# Side-chain replacements in a minibinder against the penicillinase repressor

Target, the bacterial penicillinase repressor: MPQLKESELEVLRILWEQGPQKPAEIQEQFAWIIENGTLRSVLRGLVESGHATREKQGKAYFYRASASKRNMLSKMFRRMADVFTGGSPAELITQLVQAEKLSPDEIEQLRQIAQDEPKRPKKKQRK

Starting binder, 75 residues: SPERLRSMLRVAIAIYRVVMGSEISEENRVAIMALLFLLFSSLLDEAARDPDADPETVRRAEEYFAQVREFLRRQ

In silico complex, binder last:
């Protein structure tokens, strides 16, 4: 599994918050100073790995994140369940509740994240 | 929604504590911390736009986010 470094994650954060961006715009929004050449290398790596796509418009490339925040959150929970409990979202939720005393509403939020694709009608929280 | 935001920030904190308090492979720890970076950054950006966000929860989450960033820098 590709491991994303801090600079790659910062690019993805910017793209999720701002939508499609040119390299200069991304550079301006970095939380720290990044060299232009380093940023270009990061962007190339993100496109090659499939975490971003790019589209030429005029003489400039615009970059966009490939996956939604929701998809990444769901993947994180599935990865954690696999790692900590052998694939049990319920057991993962139990461990999280033990690590930080969570309210019933917080526990329900975790359950909704763990069950993005229900096979049967479920209790749902309206938003 | 400030309740949903507070809930998700506390979930992110719980995830950090489980990940850092467990004996798991370093590869898995790095992978999960990368995803946690994205979760904290998204939630804290949302909190910055919500005048009703719980200041105590936001402050705690910012401290944990700093720890996540430091961890990733050392990789």
């Amino acid at each position: 599994m590709p491991q994303l470094k801090e600079s790659e994650l910062e690019v993805l954060r910017i793209l999720w918050e701002q939508g499609p961006q040119k390299p200069a715009e991304i550079q301006e929004q970095f939380a720290w100073i990044i060299e232009n050449g380093t940023l270009r290398s990061v962007l190339r790596g993100l496109v090659e790995s499939g975490h971003a796509t790019r589209e030429k418009q005029g003489k400039a490339y615009f970059y966009r994140a490939s996956a939604s925040k929701r998809n990444m959150l769901s993947k994180m929970f599935r990865r954690m369940a696999d790692v900590f409990t052998g694939g049990s979202p319920a057991e993962l939720i139990t461990q999280l509740v033990q690590a930080e005393k969570l309210s019933p509403d917080e526990i329900e939020q975790l359950r909704q994240i763990a069950q993005d694709e229900p096979k049967r009608p479920k209790k749902k929280q309206r938003k | 929604s400030p309740e949903r935001l507070r809930s998700m920030l506390r979930v992110a904190i719980a995830i950090y504590r489980v990940v850092m308090g467990s004996e798991i492979s370093e590869e898995n720890r790095v992978a999960i911390m990368a995803l946690l970076f994205l979760l904290f950054s998204s939630l804290l950006d949302e909190a910055a736009r919500d005048p009703d966000a719980d200041p105590e929860t936001v402050r705690r989450a910012e401290e944990y986010f700093a720890q996540v960033r430091e961890f990733l820098r050392r990789q």

The site is mostly helical. The target's Leu73, Met76, Met80, Val83 and Phe84 form a hydrophobic patch, met by the binder's first two helices and the loop between them. Helix 1 also faces the acidic target residues Glu100 and Glu106, helix 2 runs past target Leu9, Arg13 and Glu17, and helix 3 reaches target Glu6.

None of these binders has been made or tested, so all structures and binding effects are predictions. Each candidate is built on the current lead, initially the starting binder, and its replacements carry forward only if it takes over that role.

1. What happens on changing isoleucine 13 to arginine, isoleucine 15 to lysine, valine 19 to glycine and leucine 72 to isoleucine? The candidate is a far poorer predicted binder, with no reliable placement on the target. In the current lead, Ile15 rests on target Met76, Met80 and Leu96, and Val19 on Phe84. A charge and a gap probably suit this greasy surface badly, though no replacement is isolated.

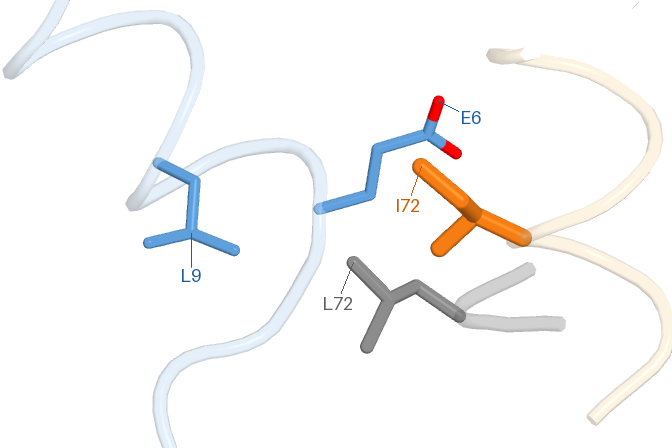
Leucine 72 to isoleucine, overlaid on the earlier pose near target Glu6 and Leu9, with the old side chain gray, the new one orange and target residues blue. Throughout, dashed lines are the polar contacts of just the one model drawn; only those that persist from model to model count as bonds in the text.

2. How does leucine 38 to phenylalanine fare? It gives a poorer predicted binder. Leu38, on helix 2, fits against target Leu9 and Trp16. The rigid ring may be too bulky there, but the new pose is too uncertain to tell.

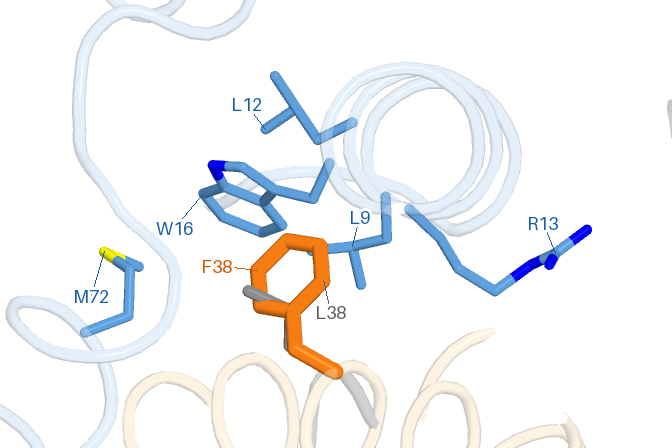
Leucine 38 to phenylalanine, near target Leu9, Arg13 and Trp16.

3. What does isoleucine 32 to phenylalanine do? This candidate is a better predicted binder and becomes the current lead. On helix 2, Phe32 keeps isoleucine's contacts with target Arg79, Met80 and Phe84 and adds Val83, suggesting that the ring covers the hydrophobic patch more fully. Elsewhere, binder Asp45 gains a salt bridge to Arg13 and binder Arg10 settles against Glu100, while binder Leu39 leaves Met76.

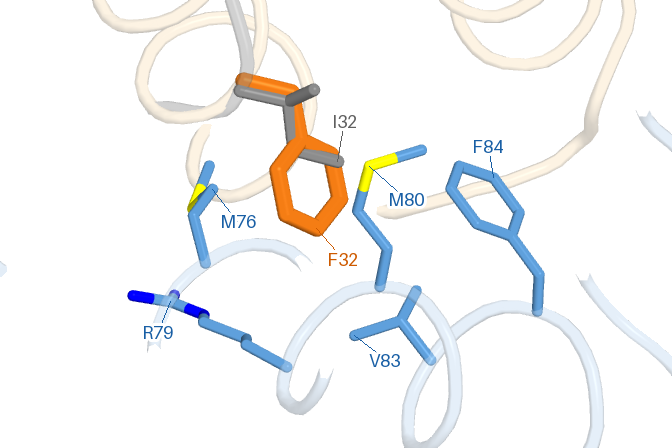
Isoleucine 32 to phenylalanine, near target Arg79, Met80, Val83 and Phe84.

4. What follows from serine 7 to leucine, glutamate 27 to glycine, phenylalanine 32 to tyrosine and leucine 38 to isoleucine? The result is a far poorer predicted binder, lacking a trustworthy pose. The current lead has Ser7 against target Glu106 and Leu38 against Leu9 and Trp16, while its Glu27 only grazes Gln3. Altered side-chain shapes or a helix-loosening glycine could each contribute.

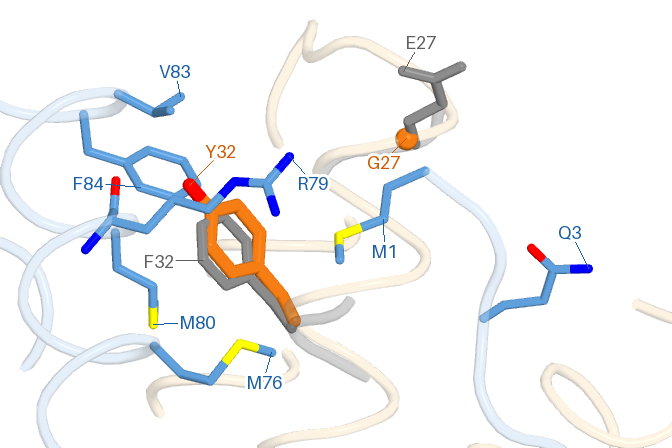
Phenylalanine 32 to tyrosine and glutamate 27 to glycine, with target Gln3, Met80 and Phe84.

5. Does leucine 35 to phenylalanine make a difference? Predicted binding is about the same, so Leu35 stays. The ring, on helix 2, keeps the contact with target Met76 and reaches Leu73, while binder Arg10 stops resting against Glu100.

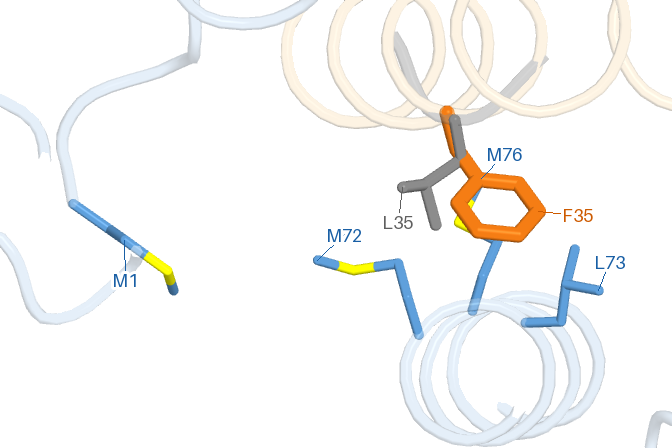
Leucine 35 to phenylalanine, near target Leu73 and Met76.

6. What about phenylalanine 37 to tryptophan? It is a comparable predicted binder and is not kept. Phe37, on helix 2, lies against target Leu9. Tryptophan also touches Glu6 and Glu10 and hydrogen-bonds to Glu6, but these additions bring no clear benefit.

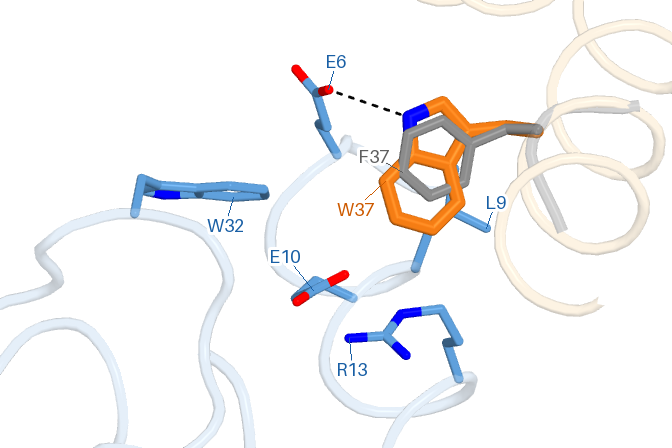
Phenylalanine 37 to tryptophan, near target Glu6, Leu9 and Glu10.

7. How does phenylalanine 32 to glutamate turn out? A poorer predicted binder results. Glu32 forms a salt bridge with target Arg79 and still meets Met80 and Phe84, but loses Val83, and binder Asp45 loses its bridge to Arg13. The new charge pair apparently cannot make up for the ring's nonpolar surface.

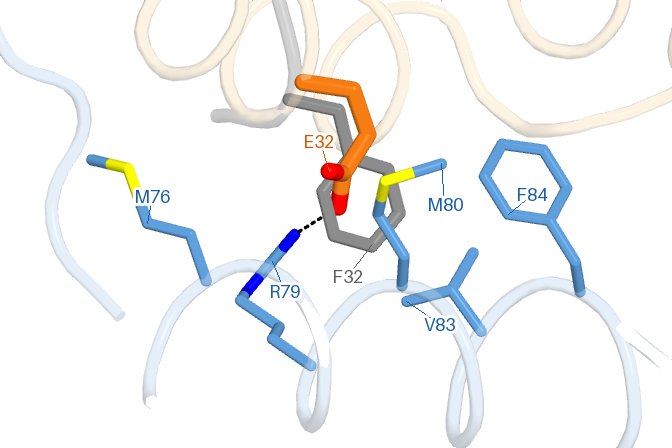
Phenylalanine 32 to glutamate, near target Arg79, Met80 and Phe84.

8. What comes of methionine 8 to isoleucine, arginine 10 to leucine, alanine 14 to histidine and phenylalanine 32 to tryptophan? Together they make a far poorer predicted binder, whose position on the target is unresolved. Leucine cannot reproduce Arg10's salt bridges to target Glu100 and Glu106. Histidine may also crowd target Leu96 and Glu100, and tryptophan the hydrophobic patch, but these effects cannot be separated.

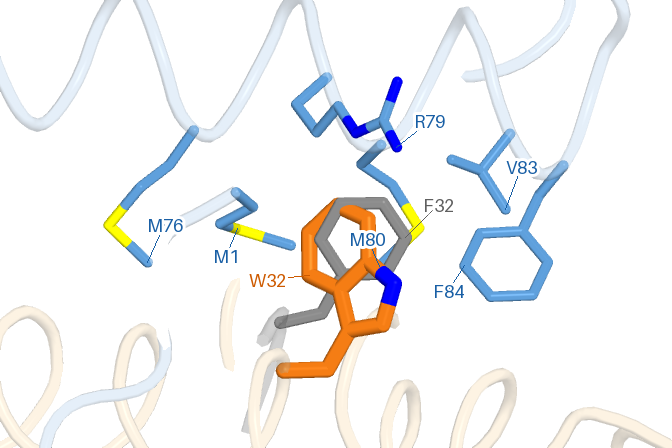
Phenylalanine 32 to tryptophan, near target Met76, Met80 and Phe84.

9. What is the effect of phenylalanine 37 to methionine? The candidate is a poorer predicted binder. Both side chains touch target Leu9, so the local contacts do not explain it. Farther off, binder Arg10 loses its packing and backbone hydrogen bond with Glu100, and binder Asp45 its bridge to Arg13, perhaps reflecting a shifted fit.

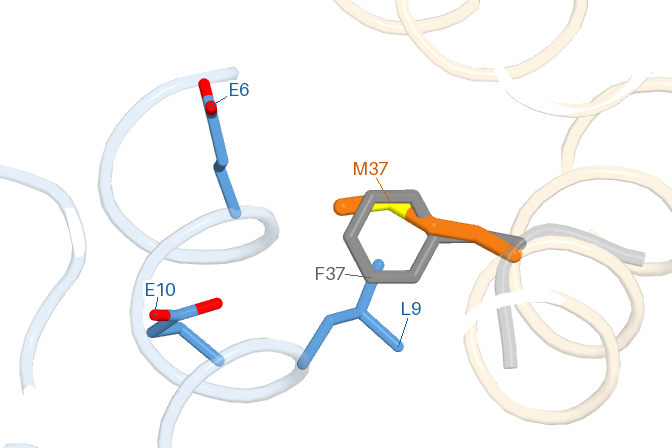
Phenylalanine 37 to methionine, near target Glu6, Leu9 and Glu10.

10. How do valine 19 to glutamine, phenylalanine 37 to methionine, aspartate 45 to tryptophan and arginine 60 to tyrosine perform together? They yield a far poorer predicted binder with no dependable pose. Met37 is already unfavorable alone. The others put a polar group where Val19 meets target Phe84 and remove the charges that pair with target Arg13 and Glu100, plausibly adding to the cost.

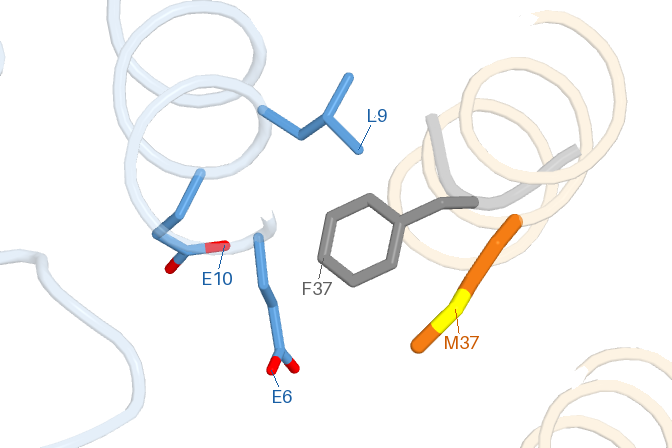
Phenylalanine 37 to methionine, overlaid on the earlier pose near target Glu6, Leu9 and Glu10.

11. What does arginine 69 to lysine do? It makes a poorer predicted binder. Arg69, on helix 3, forms a salt bridge with target Glu6, whereas lysine finds no lasting partner, and binder Val30 also leaves Gln3. Since the charge is unchanged, arginine's reach or shape may be what matters in this setting.

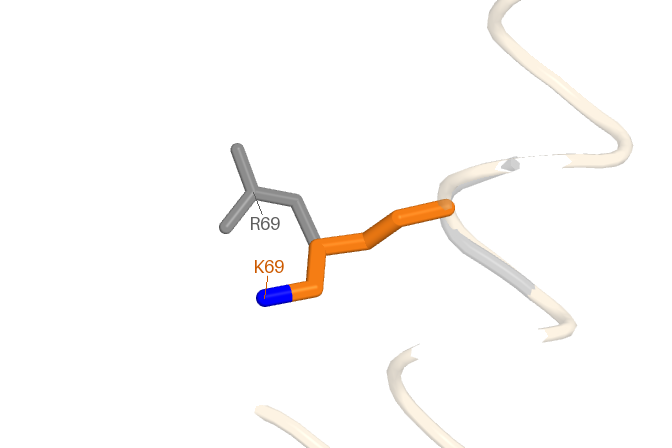
Arginine 69 to lysine, with the old binder overlaid on the new pose and no target residue near enough to draw.

12. Where does phenylalanine 32 to asparagine leave the design? It is a far poorer predicted binder. Asn32 only brushes target Met80 and Phe84 and gives up Arg79 and Val83. A short polar side chain probably leaves the patch uncovered, without the length or salt bridge that glutamate offers.

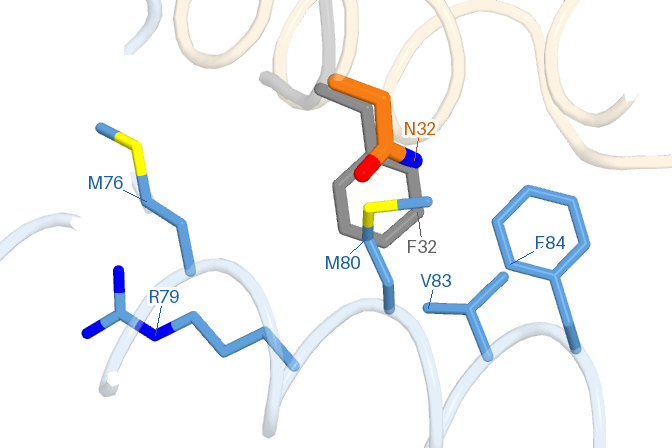
Phenylalanine 32 to asparagine, near target Arg79, Met80, Val83 and Phe84.

13. What happens with arginine 10 to glutamate, isoleucine 13 to threonine, phenylalanine 32 to histidine and alanine 34 to phenylalanine? This is a far poorer predicted binder that cannot be placed with confidence. Glu10 would bring a negative charge toward target Glu100 and Glu106. Repulsion is one possible cause, alongside a more polar ring at position 32 and extra bulk where Ala34 meets target Leu9.

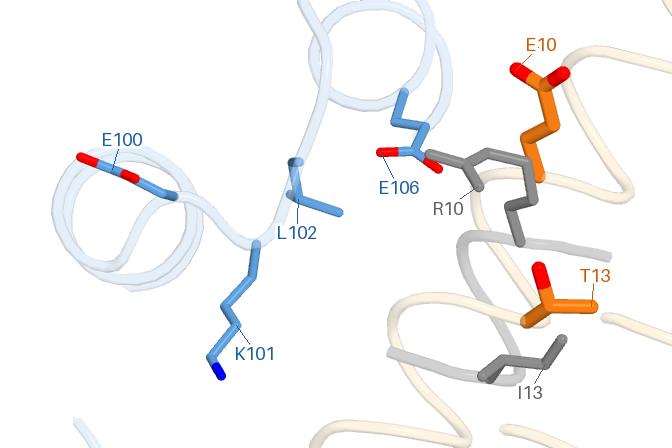
Arginine 10 to glutamate and isoleucine 13 to threonine, near target Glu100 and Glu106.

14. How do arginine 6 to isoleucine, isoleucine 15 to tyrosine, phenylalanine 32 to tryptophan and leucine 72 to methionine fare? The combination is a far poorer predicted binder, and its pose is uncertain. It removes the arginine that pairs with target Glu106 and enlarges two side chains that both touch target Met80, which might overfill that space.

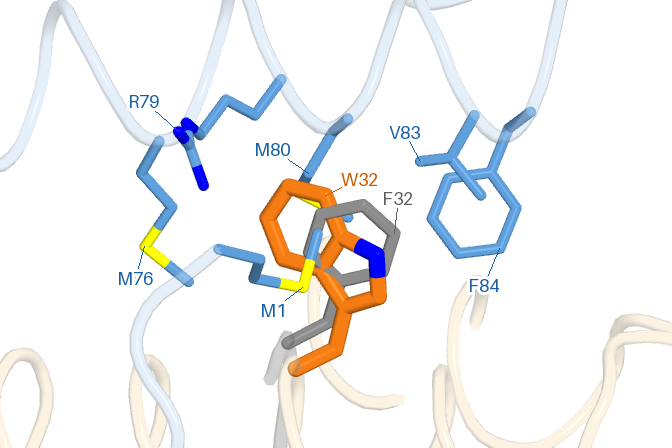
Phenylalanine 32 to tryptophan, near target Arg79, Met80 and Phe84.

15. What does phenylalanine 32 to tyrosine do alone? It gives a similar predicted binder, and Phe32 stays. Tyrosine retains target Arg79, Met80 and Phe84 and hydrogen-bonds to the Arg79 backbone, but drops Val83, while binder Val19 leaves Phe84. The ring seems to do much the same job, so tyrosine alone is unlikely to explain candidate 4.

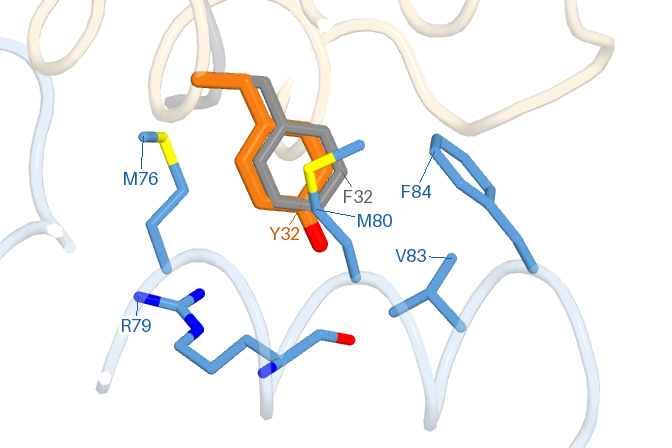
Phenylalanine 32 to tyrosine, near target Arg79, Met80 and Phe84.

16. What results from serine 22 to glutamate, leucine 39 to phenylalanine, aspartate 45 to tyrosine and arginine 69 to glutamate? Predicted binding is essentially unchanged, and none is kept. Glu22 and Phe39 preserve contacts with target Phe84 and Leu73, respectively. Tyr45 gives up the bridge to target Arg13 but lies against Glu17 without aspartate's like charge, while Glu69 now faces the similarly charged target Glu6. Gains and losses may cancel, and the Arg69 bridge appears dispensable in this combination.

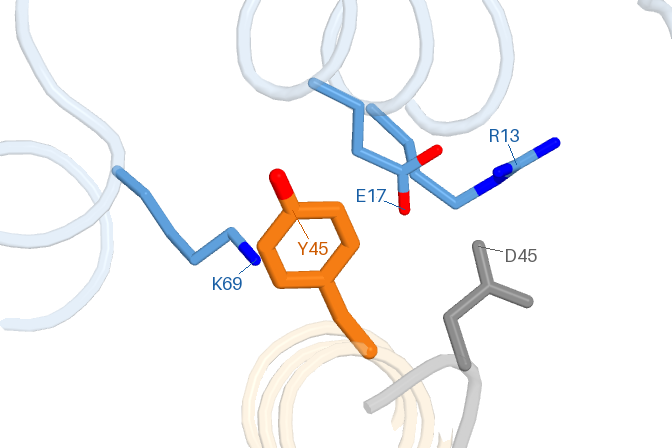
Aspartate 45 to tyrosine, near target Arg13, Glu17 and Lys69.

17. How does leucine 35 to glutamate compare? It is about as good a predicted binder as the current lead, which stays. Glu35 still touches target Met76 and adds a salt bridge to Arg79, which may offset the cost of a charge beside the hydrophobic patch. Among other shifts, binder Glu46 pairs with target Lys69, and binder Phe37 moves from Leu9 to Arg13.

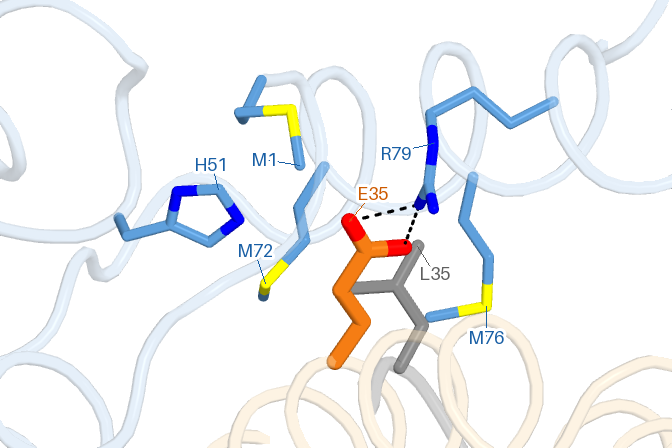
Leucine 35 to glutamate, near target Met76 and Arg79.

18. What about arginine 10 to leucine, arginine 17 to glutamate, glutamate 27 to glutamine and leucine 39 to phenylalanine? A far poorer predicted binder emerges, without a reliable pose. In the current lead, both arginines reach from helix 1 to form salt bridges with target Glu100. Removing one charge and reversing the other is a plausible cause, though neither replacement is tried alone.

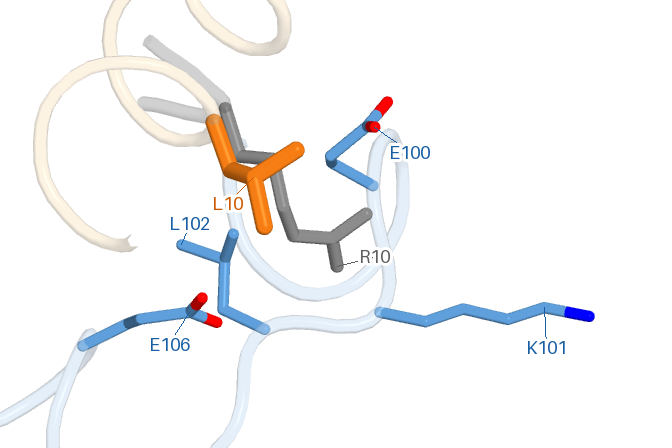
Arginine 10 to leucine, near target Glu100 and Glu106.

19. What follows from serine 7 to alanine, valine 18 to serine, leucine 35 to phenylalanine and phenylalanine 37 to tryptophan? The candidate is a far better predicted binder and becomes the current lead. Where Leu35 meets only target Met76, Phe35 also reaches Leu73, Phe77, Met80 and Ile113. Trp37 extends from target Leu9 to Glu6, Glu10 and Arg13, with a hydrogen bond to Glu6. Ala7 stays against target Glu106, while Ser18 largely gives up valine's hold on Phe84, Gln95 and Leu96. Binder Val19 gains Met80 and binder Leu38 gains Leu73 and Met76, as Ala14 and Ile15 leave target Leu96. Neither aromatic replacement helps alone, so the benefit seems to depend on the combination or on the smaller helix 1 side chains, which may let the binder seat differently.

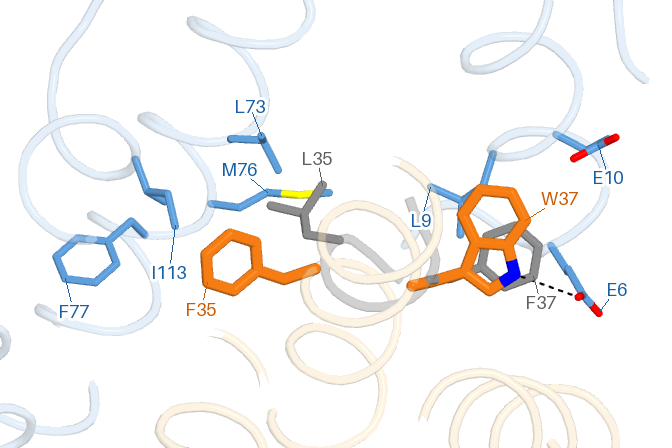
Leucine 35 to phenylalanine and phenylalanine 37 to tryptophan, with target Glu6, Leu9, Leu73, Phe77 and Ile113.

Candidate 19 is the best design overall and a far better predicted binder than the start. It carries Ala7, Ser18, Phe32, Phe35 and Trp37.

Final binder: SPERLRAMLRVAIAIYRSVMGSEISEENRVAFMAFLWLLFSSLLDEAARDPDADPETVRRAEEYFAQVREFLRRQ

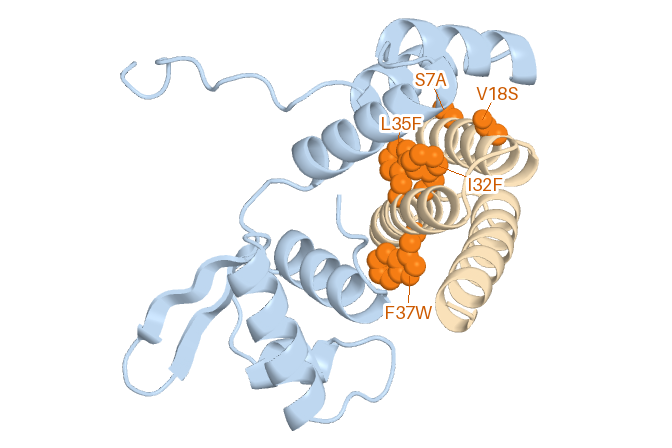
The final complex, with the target pale blue, the binder pale orange and side chains that differ from the start as orange spheres.

The predictions favor broad hydrophobic coverage from helix 2. The clearest case is binder position 32, where phenylalanine or tyrosine suits the surface around target Met80 and Phe84. Phe35 and Trp37 contact much of the site in the best design, although their advantage appears only in the company of Ala7 and Ser18. Position 37 prefers an aromatic ring to methionine, and position 38 prefers leucine to phenylalanine.

Around this core, the predictions favor keeping binder Arg10 and Arg17 opposite target Glu100, and Ile15 against target Met80, though that evidence comes from grouped replacements. At binder position 69, arginine is preferred to lysine. The choices to avoid are asparagine or glutamate at position 32 and, less certainly, acidic residues facing target Glu100 or several enlarged side chains competing for the same space.